Researcher: Which surface of the target does the binder cover? The target is an NAD(+) diphosphatase from Clostridia, possibly just one domain of it, and the design is a 73-residue minibinder.

Target: MKFNYCPICGRKLEIKDSWDEGGVPYCPVDDIMYFDTPKPCIIVAIINKDKILLLKQSYIFKDSKVLLSGYVTNGETVEETVHREVLEESGLKIKNLKYLGSEYLSSKEIIMLTFMAEYDGGELRKSSEVEGVNWTNIEDALCEMNQDKIGKNIVKKVLKEIGYIGDKAYRCECDIASD

Starting binder: GLAGKTKEEVKELIAEIAEQLYEKYVKRWEKAAEEEGDSEEEAEERLAALREIMLYYADEQLSRINPQLILLD

Computed backbone of the complex, before any changes:
């Protein structure tokens, strides 16, 4: 977030020249520079044979399921974050973690690091954050995720990675079906 | 937890958290406005910025406890 006032003391920030043309917001009272960087987050598609893990909730998209996501915290690698978030939010262990690229979410200033992984044990358990956590047939995933553009893009990459051939997985994709 | 809540209910929760944060800092920011010689309009802008920052932090705090909120617009 770009600050015009110091979030600690409320004093109007100055511009301190630490770059070629651009300044960095600076509080001279607290002696703090406010660098504007995105927050790192993960999102992961967990695969178990012909199934993918989806989370049911009503507060992001009322008629759409989502993939598991979380913030990267200090003291962890991104991979450690994926394992920890999966265990905390689903009770599962995973293996064969594969990076699928990144997505920038400008509305939240988030850099989303996207992954797929394979189920490697543990008993499925929902957290109090969601209404459900379920294995979904991968051919139904895009239909179940209709409003989740980022999650759908990840599932499309997963379908390529596993060598999926066919049209059934894409049957609810209005732009694909109507093109 | 957030299970069963609507988008509107979660946004109201974020706004409530932001108001609690605002109340913790508003007097400090009012003092800064006085010390920096704000006009009435400048003081209003400063306190509006405090509300924006508190909403930003409230959204992040709730999202760190409820990771699926990362996608809430």
């Amino acid at each position: 977030m770009k600050f015009n006032y110091c979030p600690i003391c409320g004093r109007k920030l100055e511009i301190k020249d630490s770059w070629d043309e651009g300044g960095v917001p600076y509080c001279p009272v607290d002696d703090i520079m406010y660098f504007d960087t995105p927050k790192p987050c993960i999102i992961v598609a967990i695969i178990n044979k012909d199934k993918i893990l989806l989370l049911k909730q009503s507060y992001i998209f009322k008629d759409s399921k989502v993939l598991l996501s979380g913030y990267v915290t200090n003291g962890e690698t991104v991979e450690e974050t994926v394992h920890r978030e999966v265990l905390e939010e689903s009770g599962l262990k995973i293996k064969n973690l594969k990076y699928l690229g990144s997505e920038y979410l400008s509305s939240k200033e988030i850099i989303m690091l996207t992954f797929m992984a394979e189920y490697d044990g543990g008993e499925l358990r929902k957290s109090s954050e969601v209404e459900g956590v379920n294995w979904t047939n991968i051919e139904d995933a895009l239909c179940e995720m209709n409003q989740d553009k980022i999650g759908k893009n990840i599932v499309k990459k997963v379908l390529k990675e596993i060598g999926y051939i066919g049209d059934k997985a894409y049957r609810c994709e209005c732009d694909i079906a109507s093109d | 937890g957030l299970a069963g809540k609507t988008k509107e209910e979660v946004k109201e929760l974020i706004a409530e958290i932001a108001e609690q944060l605002y109340e913790k800092y508003v007097k400090r920011w009012e003092k800064a406005a006085e010390e920096e010689g704000d006009s009435e309009e400048e003081a209003e802008e400063r306190l509006a910025a405090l509300r924006e920052i508190m909403l930003y932090y409230a959204d992040e705090q709730l999202s760190r406890i409820n990771p699926q909120l990362i996608l809430l617009d």

Modeller: It spans the target's N-terminal loops, from Met1 to Lys12, and a largely hydrophobic patch of strands including Cys41 and Tyr71, bordered by loops bearing Tyr59, Lys108 and Glu129. The binder's first two helices cover the N-terminal region, and its short third helix lies on the strands. All structures and binding effects discussed here are model predictions, not experimental findings.

Researcher: The starting design is our incumbent, the best so far. What do the binder mutations Arg28Gln and Ile70Leu do?

Modeller: The variant is level with it by the score, so neither is kept. In helix 1, Gln28 retains arginine's hydrogen bond to the backbone of target Ile8 but leaves target Cys9. In helix 3, Leu70 extends its packing to target Ile110 and Met112, while binder Leu69 loses a backbone hydrogen bond to target Lys108. Gains and losses may cancel.

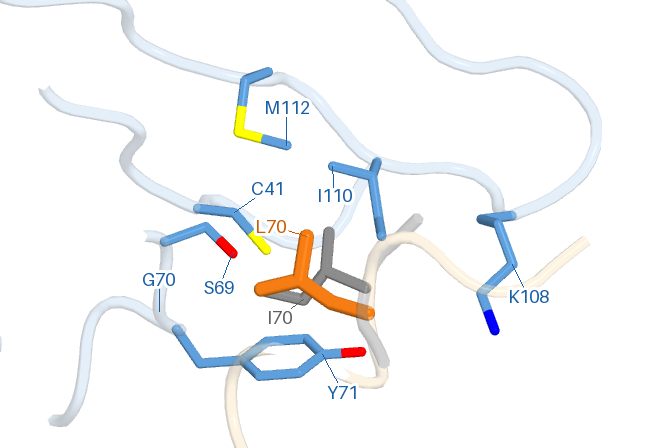
Ile70Leu near target Cys41, Tyr71, Ile110 and Met112, with the old side chain gray, the new one orange and target residues blue. In every panel, a dashed line is a polar contact in that particular model; the description keeps to bonds found in a majority of the models.

Researcher: What about Ala3Lys in the opening loop, with Glu35Ser in helix 1?

Modeller: The score is about the same, and the incumbent stays. Lys3 exchanges alanine's contacts with target Ser128 and Val130 for packing on Ser58, and comes near the like charge of target Lys126. Ser35 replaces a salt bridge to target Arg11 with a hydrogen bond, so that bridge seems dispensable.

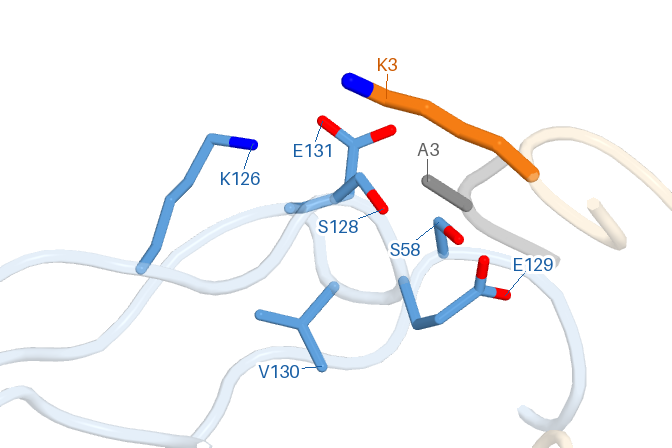
Ala3Lys with target Ser58, Lys126, Ser128 and Val130.

Researcher: And Leu2Val in the same loop, with Ser63Glu in helix 2?

Modeller: They tie by the score and are set aside. Val2 still packs on target Tyr59, its backbone hydrogen bond moving from target Ser128 to Glu129. Glu63 keeps serine's packing on target Tyr71, adding a hydrogen bond to it and a salt bridge to target Lys108. Binder Ala3 and Tyr57 lose contacts, perhaps offsetting this.

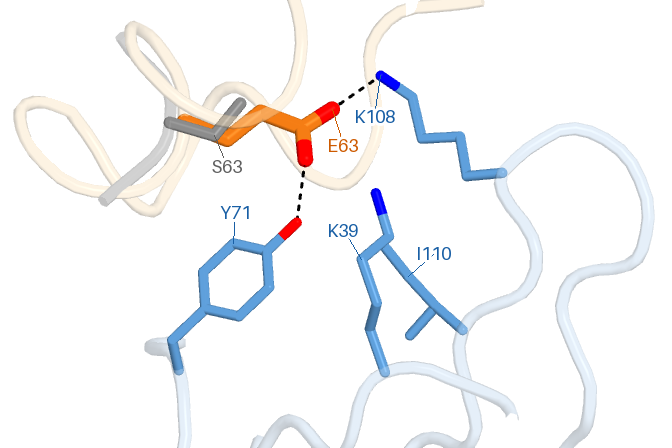
Ser63Glu with target Lys39, Tyr71 and Lys108.

Researcher: How do Val10Leu in helix 1 and Leu71Phe in helix 3 fare?

Modeller: This pair is superior by the score and gives a new incumbent. Leu10 packs on target Tyr59, as valine does. Phe71 moves from leucine's partners, target Ile60 and Val66, to Leu105 and Met112, a nonpolar surface that plausibly suits a broad ring. Binder Asn66 also gains a hydrogen bond to target Glu129. The step does not separate the two mutations' contributions.

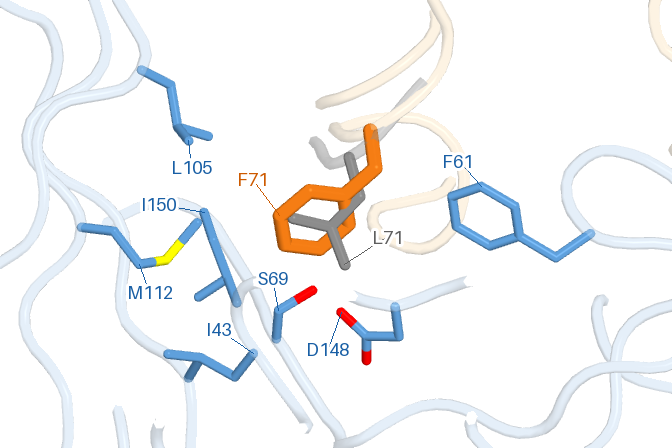
Leu71Phe among target Phe61, Leu105, Met112 and Ile150.

Researcher: What follows from Leu10Ala and Glu36Asp, both in helix 1?

Modeller: The result is inferior by the score, and both are dropped. Ala10 no longer reaches target Tyr59. Asp36 preserves glutamate's packing and salt bridge with target Arg11, and its hydrogen bond to the backbone of target Lys12. That makes the lost hydrophobic contact the likelier cause, although binder Ser63 and Gln68 also lose hydrogen bonds.

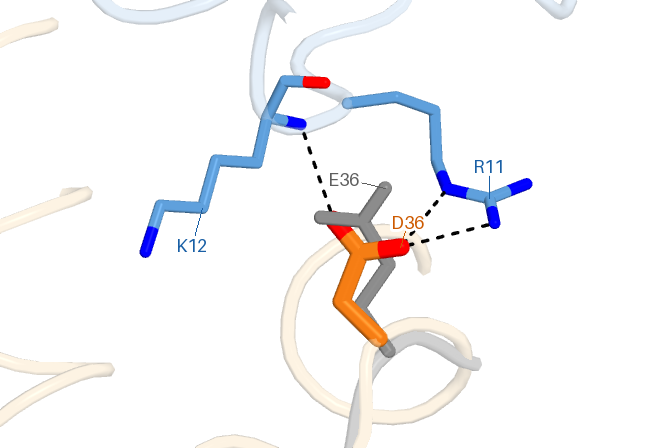
Glu36Asp beside target Arg11 and Lys12.

Researcher: Suppose the step is Lys5Arg in the opening loop, with Glu36Arg?

Modeller: That is far inferior by the score and is discarded. No reliable bound arrangement emerges, so new contacts cannot be read. Lys5 only grazes the target in the incumbent, whereas Glu36 pairs with target Arg11. I suspect repulsion between two arginines.

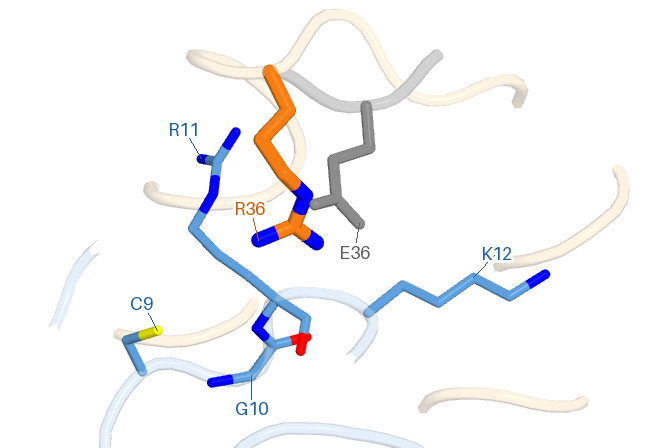
Glu36Arg laid onto the earlier design's pose, near target Arg11 and Lys12.

Researcher: What about Glu36Phe, with Asn66His in the loop before helix 3?

Modeller: By the score it is far inferior, so the incumbent stands. The binder's placement is again uncertain. Phenylalanine cannot supply glutamate's salt bridge, and histidine may not reproduce asparagine's hydrogen bonds to target Tyr59 and Glu129. Either could be responsible.

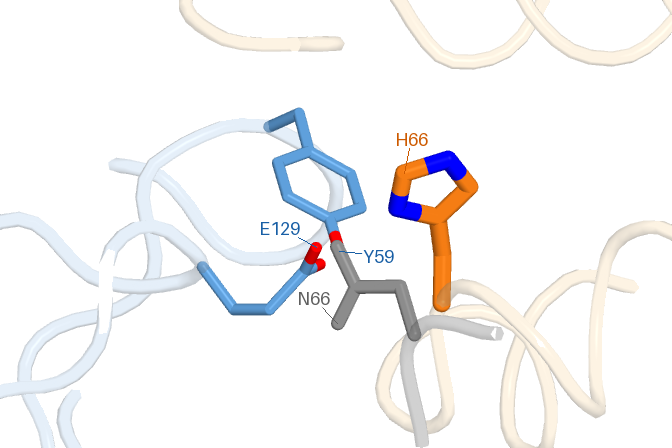
Asn66His with target Tyr59 and Glu129.

Researcher: And Arg46Glu in helix 2, with Ile70Thr?

Modeller: These are far inferior by the score and go no further. The prediction settles on no dependable complex. In the incumbent, Arg46 packs on target Tyr5 and donates a hydrogen bond to the backbone of target Gly10, which glutamate's side chain cannot do. Threonine would bring a hydroxyl to where Ile70 packs on target Gly70 and Tyr71. Both may hurt.

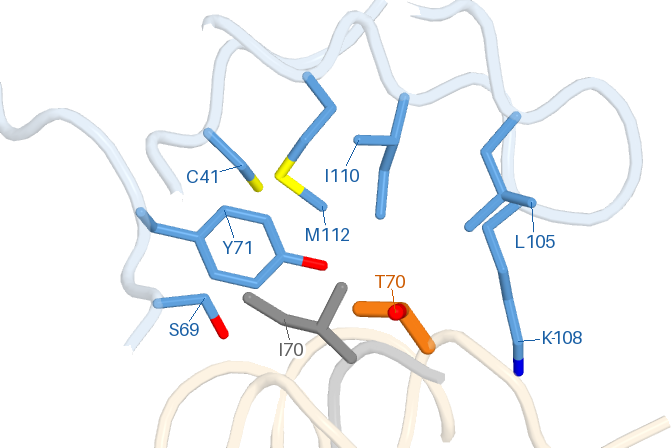
Ile70Thr near target Cys41, Tyr71 and Ile110.

Researcher: How does Arg28Lys do, with Gln61Glu in helix 2?

Modeller: It is superior by the score, and both mutations join the incumbent. Lys28 keeps the hydrogen bond to the backbone of target Ile8 and the packing on Cys9. Neither residue at binder position 61 touches the target steadily. Binder Ile70 gains target Ile110, but hydrogen bonds vanish elsewhere, and the contacts do not clearly explain the improvement.

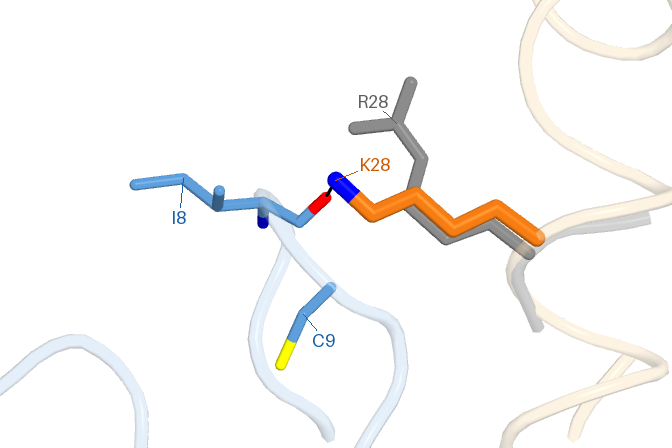
Arg28Lys beside target Ile8 and Cys9.

Researcher: What happens with Tyr25Asn in helix 1 and Gln68His in helix 3?

Modeller: The variant is superior by the score and takes over as incumbent. Asn25 brushes target Pro7 and Ile8, where tyrosine has no steady contact. Nearby, binder Trp29 shifts from target Tyr5 and Cys6 to Cys9 and hydrogen bonds to the backbone of target Ile8, perhaps given room by the smaller residue. His68 trades glutamine's packing on target Tyr59 for Leu55, Gln57 and Val130. Either region could supply the gain.

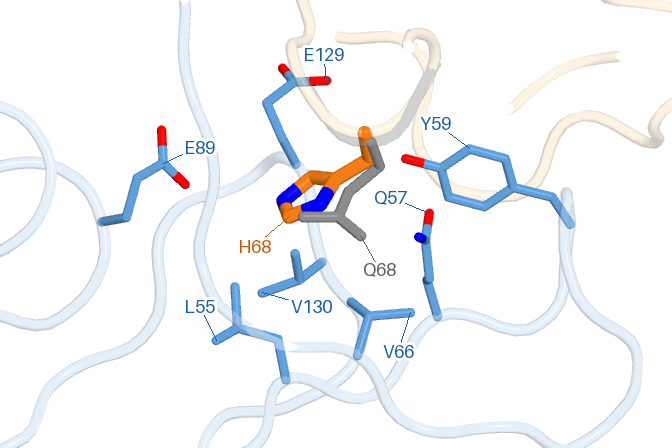
Gln68His among target Leu55, Gln57, Tyr59 and Val130.

Researcher: What does Lys5Tyr do alongside the reversal His68Gln?

Modeller: The score hardly moves, and neither is adopted. Tyr5, like lysine, only skims the target around Tyr59. Gln68 gives up target Leu55 and Gln57 but packs on Tyr59 and Val130, apparently an adequate substitute.

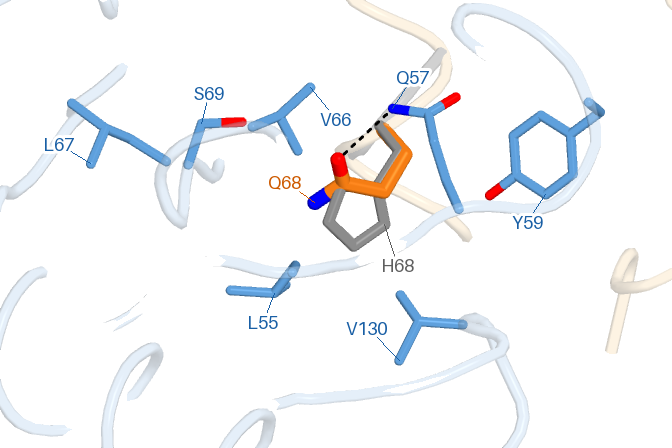
His68Gln with target Leu55, Gln57, Tyr59 and Val130.

Researcher: And His68Gln with Gly1Ser, at the binder's N-terminus?

Modeller: It is level by the score, leaving the incumbent in place. Ser1 grazes target Ser128 as well as glycine's neighbour, Glu129, and Gln68 makes the same exchange as before. Histidine thus looks optional, which indirectly points to Asn25 for the earlier gain.

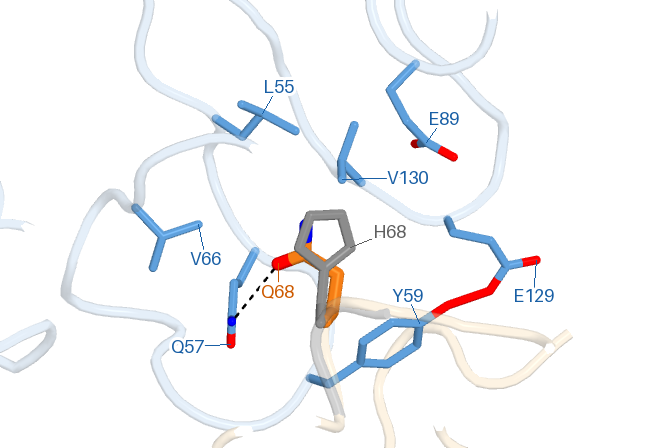
His68Gln near target Leu55, Gln57, Glu129 and Val130.

Researcher: What if Gly1Ser and Lys5Tyr come together?

Modeller: They match the incumbent by the score and are not retained. Both positions stay at the fringe of the interface, and binder Leu69 loses its packing on target Ile60. These side chains probably touch too little to matter.

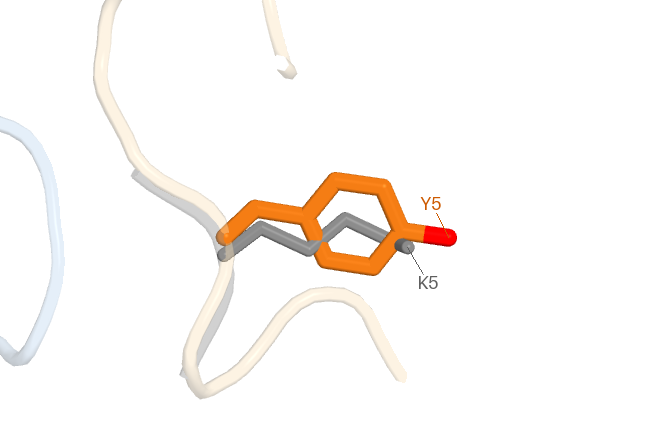
Lys5Tyr, with no target residue close enough to be drawn.

Researcher: How about Lys28Ile with Ser63Phe?

Modeller: The pair is far inferior by the score and is rejected. Ile28 still packs on target Cys9 but cannot make lysine's hydrogen bond to the backbone of target Ile8, and binder Trp29 loses its bond there too. Phe63 only brushes target Tyr71, on which serine packs, and the binder shifts position. A missing donor, an awkward ring or both could explain it.

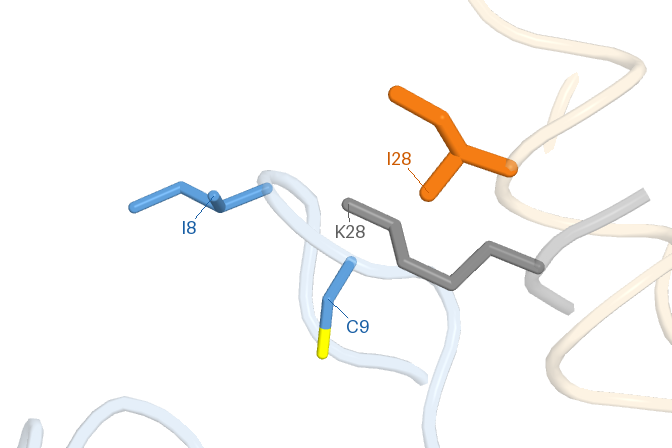
Lys28Ile beside target Ile8 and Cys9.

Researcher: What comes of Gly1Ser with Asn66Pro?

Modeller: This step is inferior by the score, so the incumbent remains. Ser1 is still peripheral. Pro66 lacks asparagine's hydrogen bonds to target Tyr59 and Glu129, and new packing by binder Pro67 and His68 comes with losses at binder Lys28, Trp29 and Ile53. Since Gly1Ser appears harmless in other pairings, proline is the probable cause.

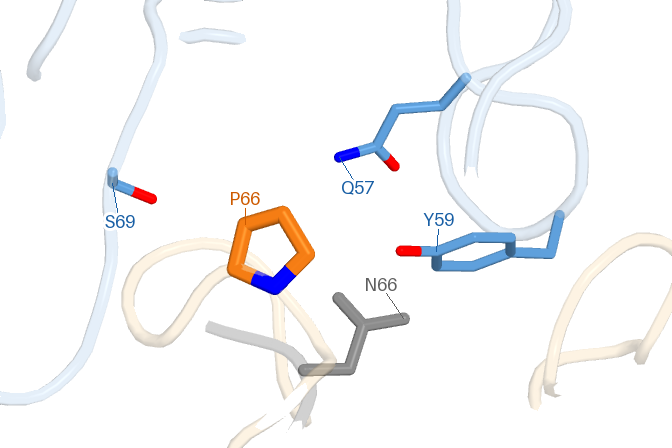
Asn66Pro near target Gln57, Tyr59 and Ser69, with the old binder laid onto the new pose.

Researcher: And Glu36Leu with Arg46Ala?

Modeller: By the score they are far inferior, and neither is carried forward. Leu36 still packs on target Arg11, and Ala46 on target Tyr5. However, the salt bridge to Arg11 is gone, as are the hydrogen bonds to the target backbone at Lys12 and Gly10. Packing alone seems insufficient here, though the loss cannot be divided between the mutations.

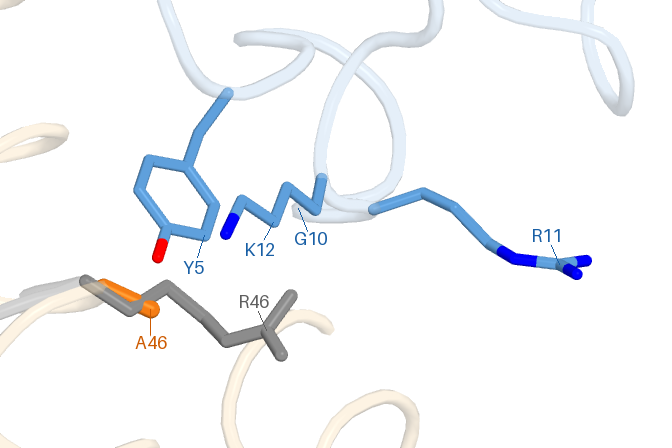
Arg46Ala with target Tyr5, Gly10, Arg11 and Lys12.

Researcher: Which design is best overall?

Modeller: The one carrying Val10Leu, Tyr25Asn, Arg28Lys, Gln61Glu, Gln68His and Leu71Phe. It is far superior to the start by the score, with a confidently predicted interface.

Final binder: GLAGKTKEELKELIAEIAEQLYEKNVKKWEKAAEEEGDSEEEAEERLAALREIMLYYADEELSRINPHLIFLD

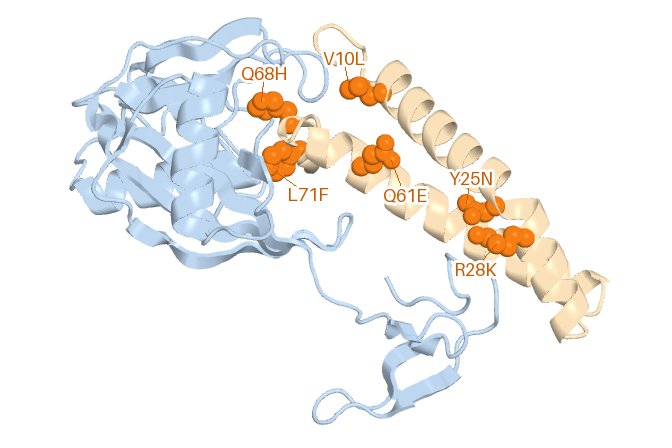
The whole final complex, with the target pale blue, the binder pale orange and side chains that differ from the start as orange spheres.

Researcher: What does this target want from a binder?

Modeller: With the caveat that every mutation comes paired with another, the predictions favor polar anchors on the target's N-terminal loop. They suggest an acidic binder residue at 36 facing target Arg11, arginine at 46 for the backbone of target Gly10, and a hydrogen bond donor such as lysine at 28 for the backbone of target Ile8. Binder Trp29 sits alongside, possibly helped by asparagine at 25, while binder Ile53, Tyr56 and Tyr57 cover the target around Met1, Phe3 and Pro7.

On the strands, they favor hydrophobic side chains: isoleucine or leucine at binder position 70, and phenylalanine at 71 against target Phe61, Leu105, Met112 and Ile150. Target Tyr59 appears to suit leucine at binder position 10 and asparagine at 66, which also hydrogen bonds to target Glu129. Binder positions 1, 5 and 68 tolerate the alternatives tried.

The predictions argue against a positive or nonpolar residue at binder position 36, removing the donors at 28 or 46, alanine at 10, and proline at 66. Phenylalanine at 63, histidine at 66 and threonine at 70 are also suspect, though their partner mutations may account for those losses.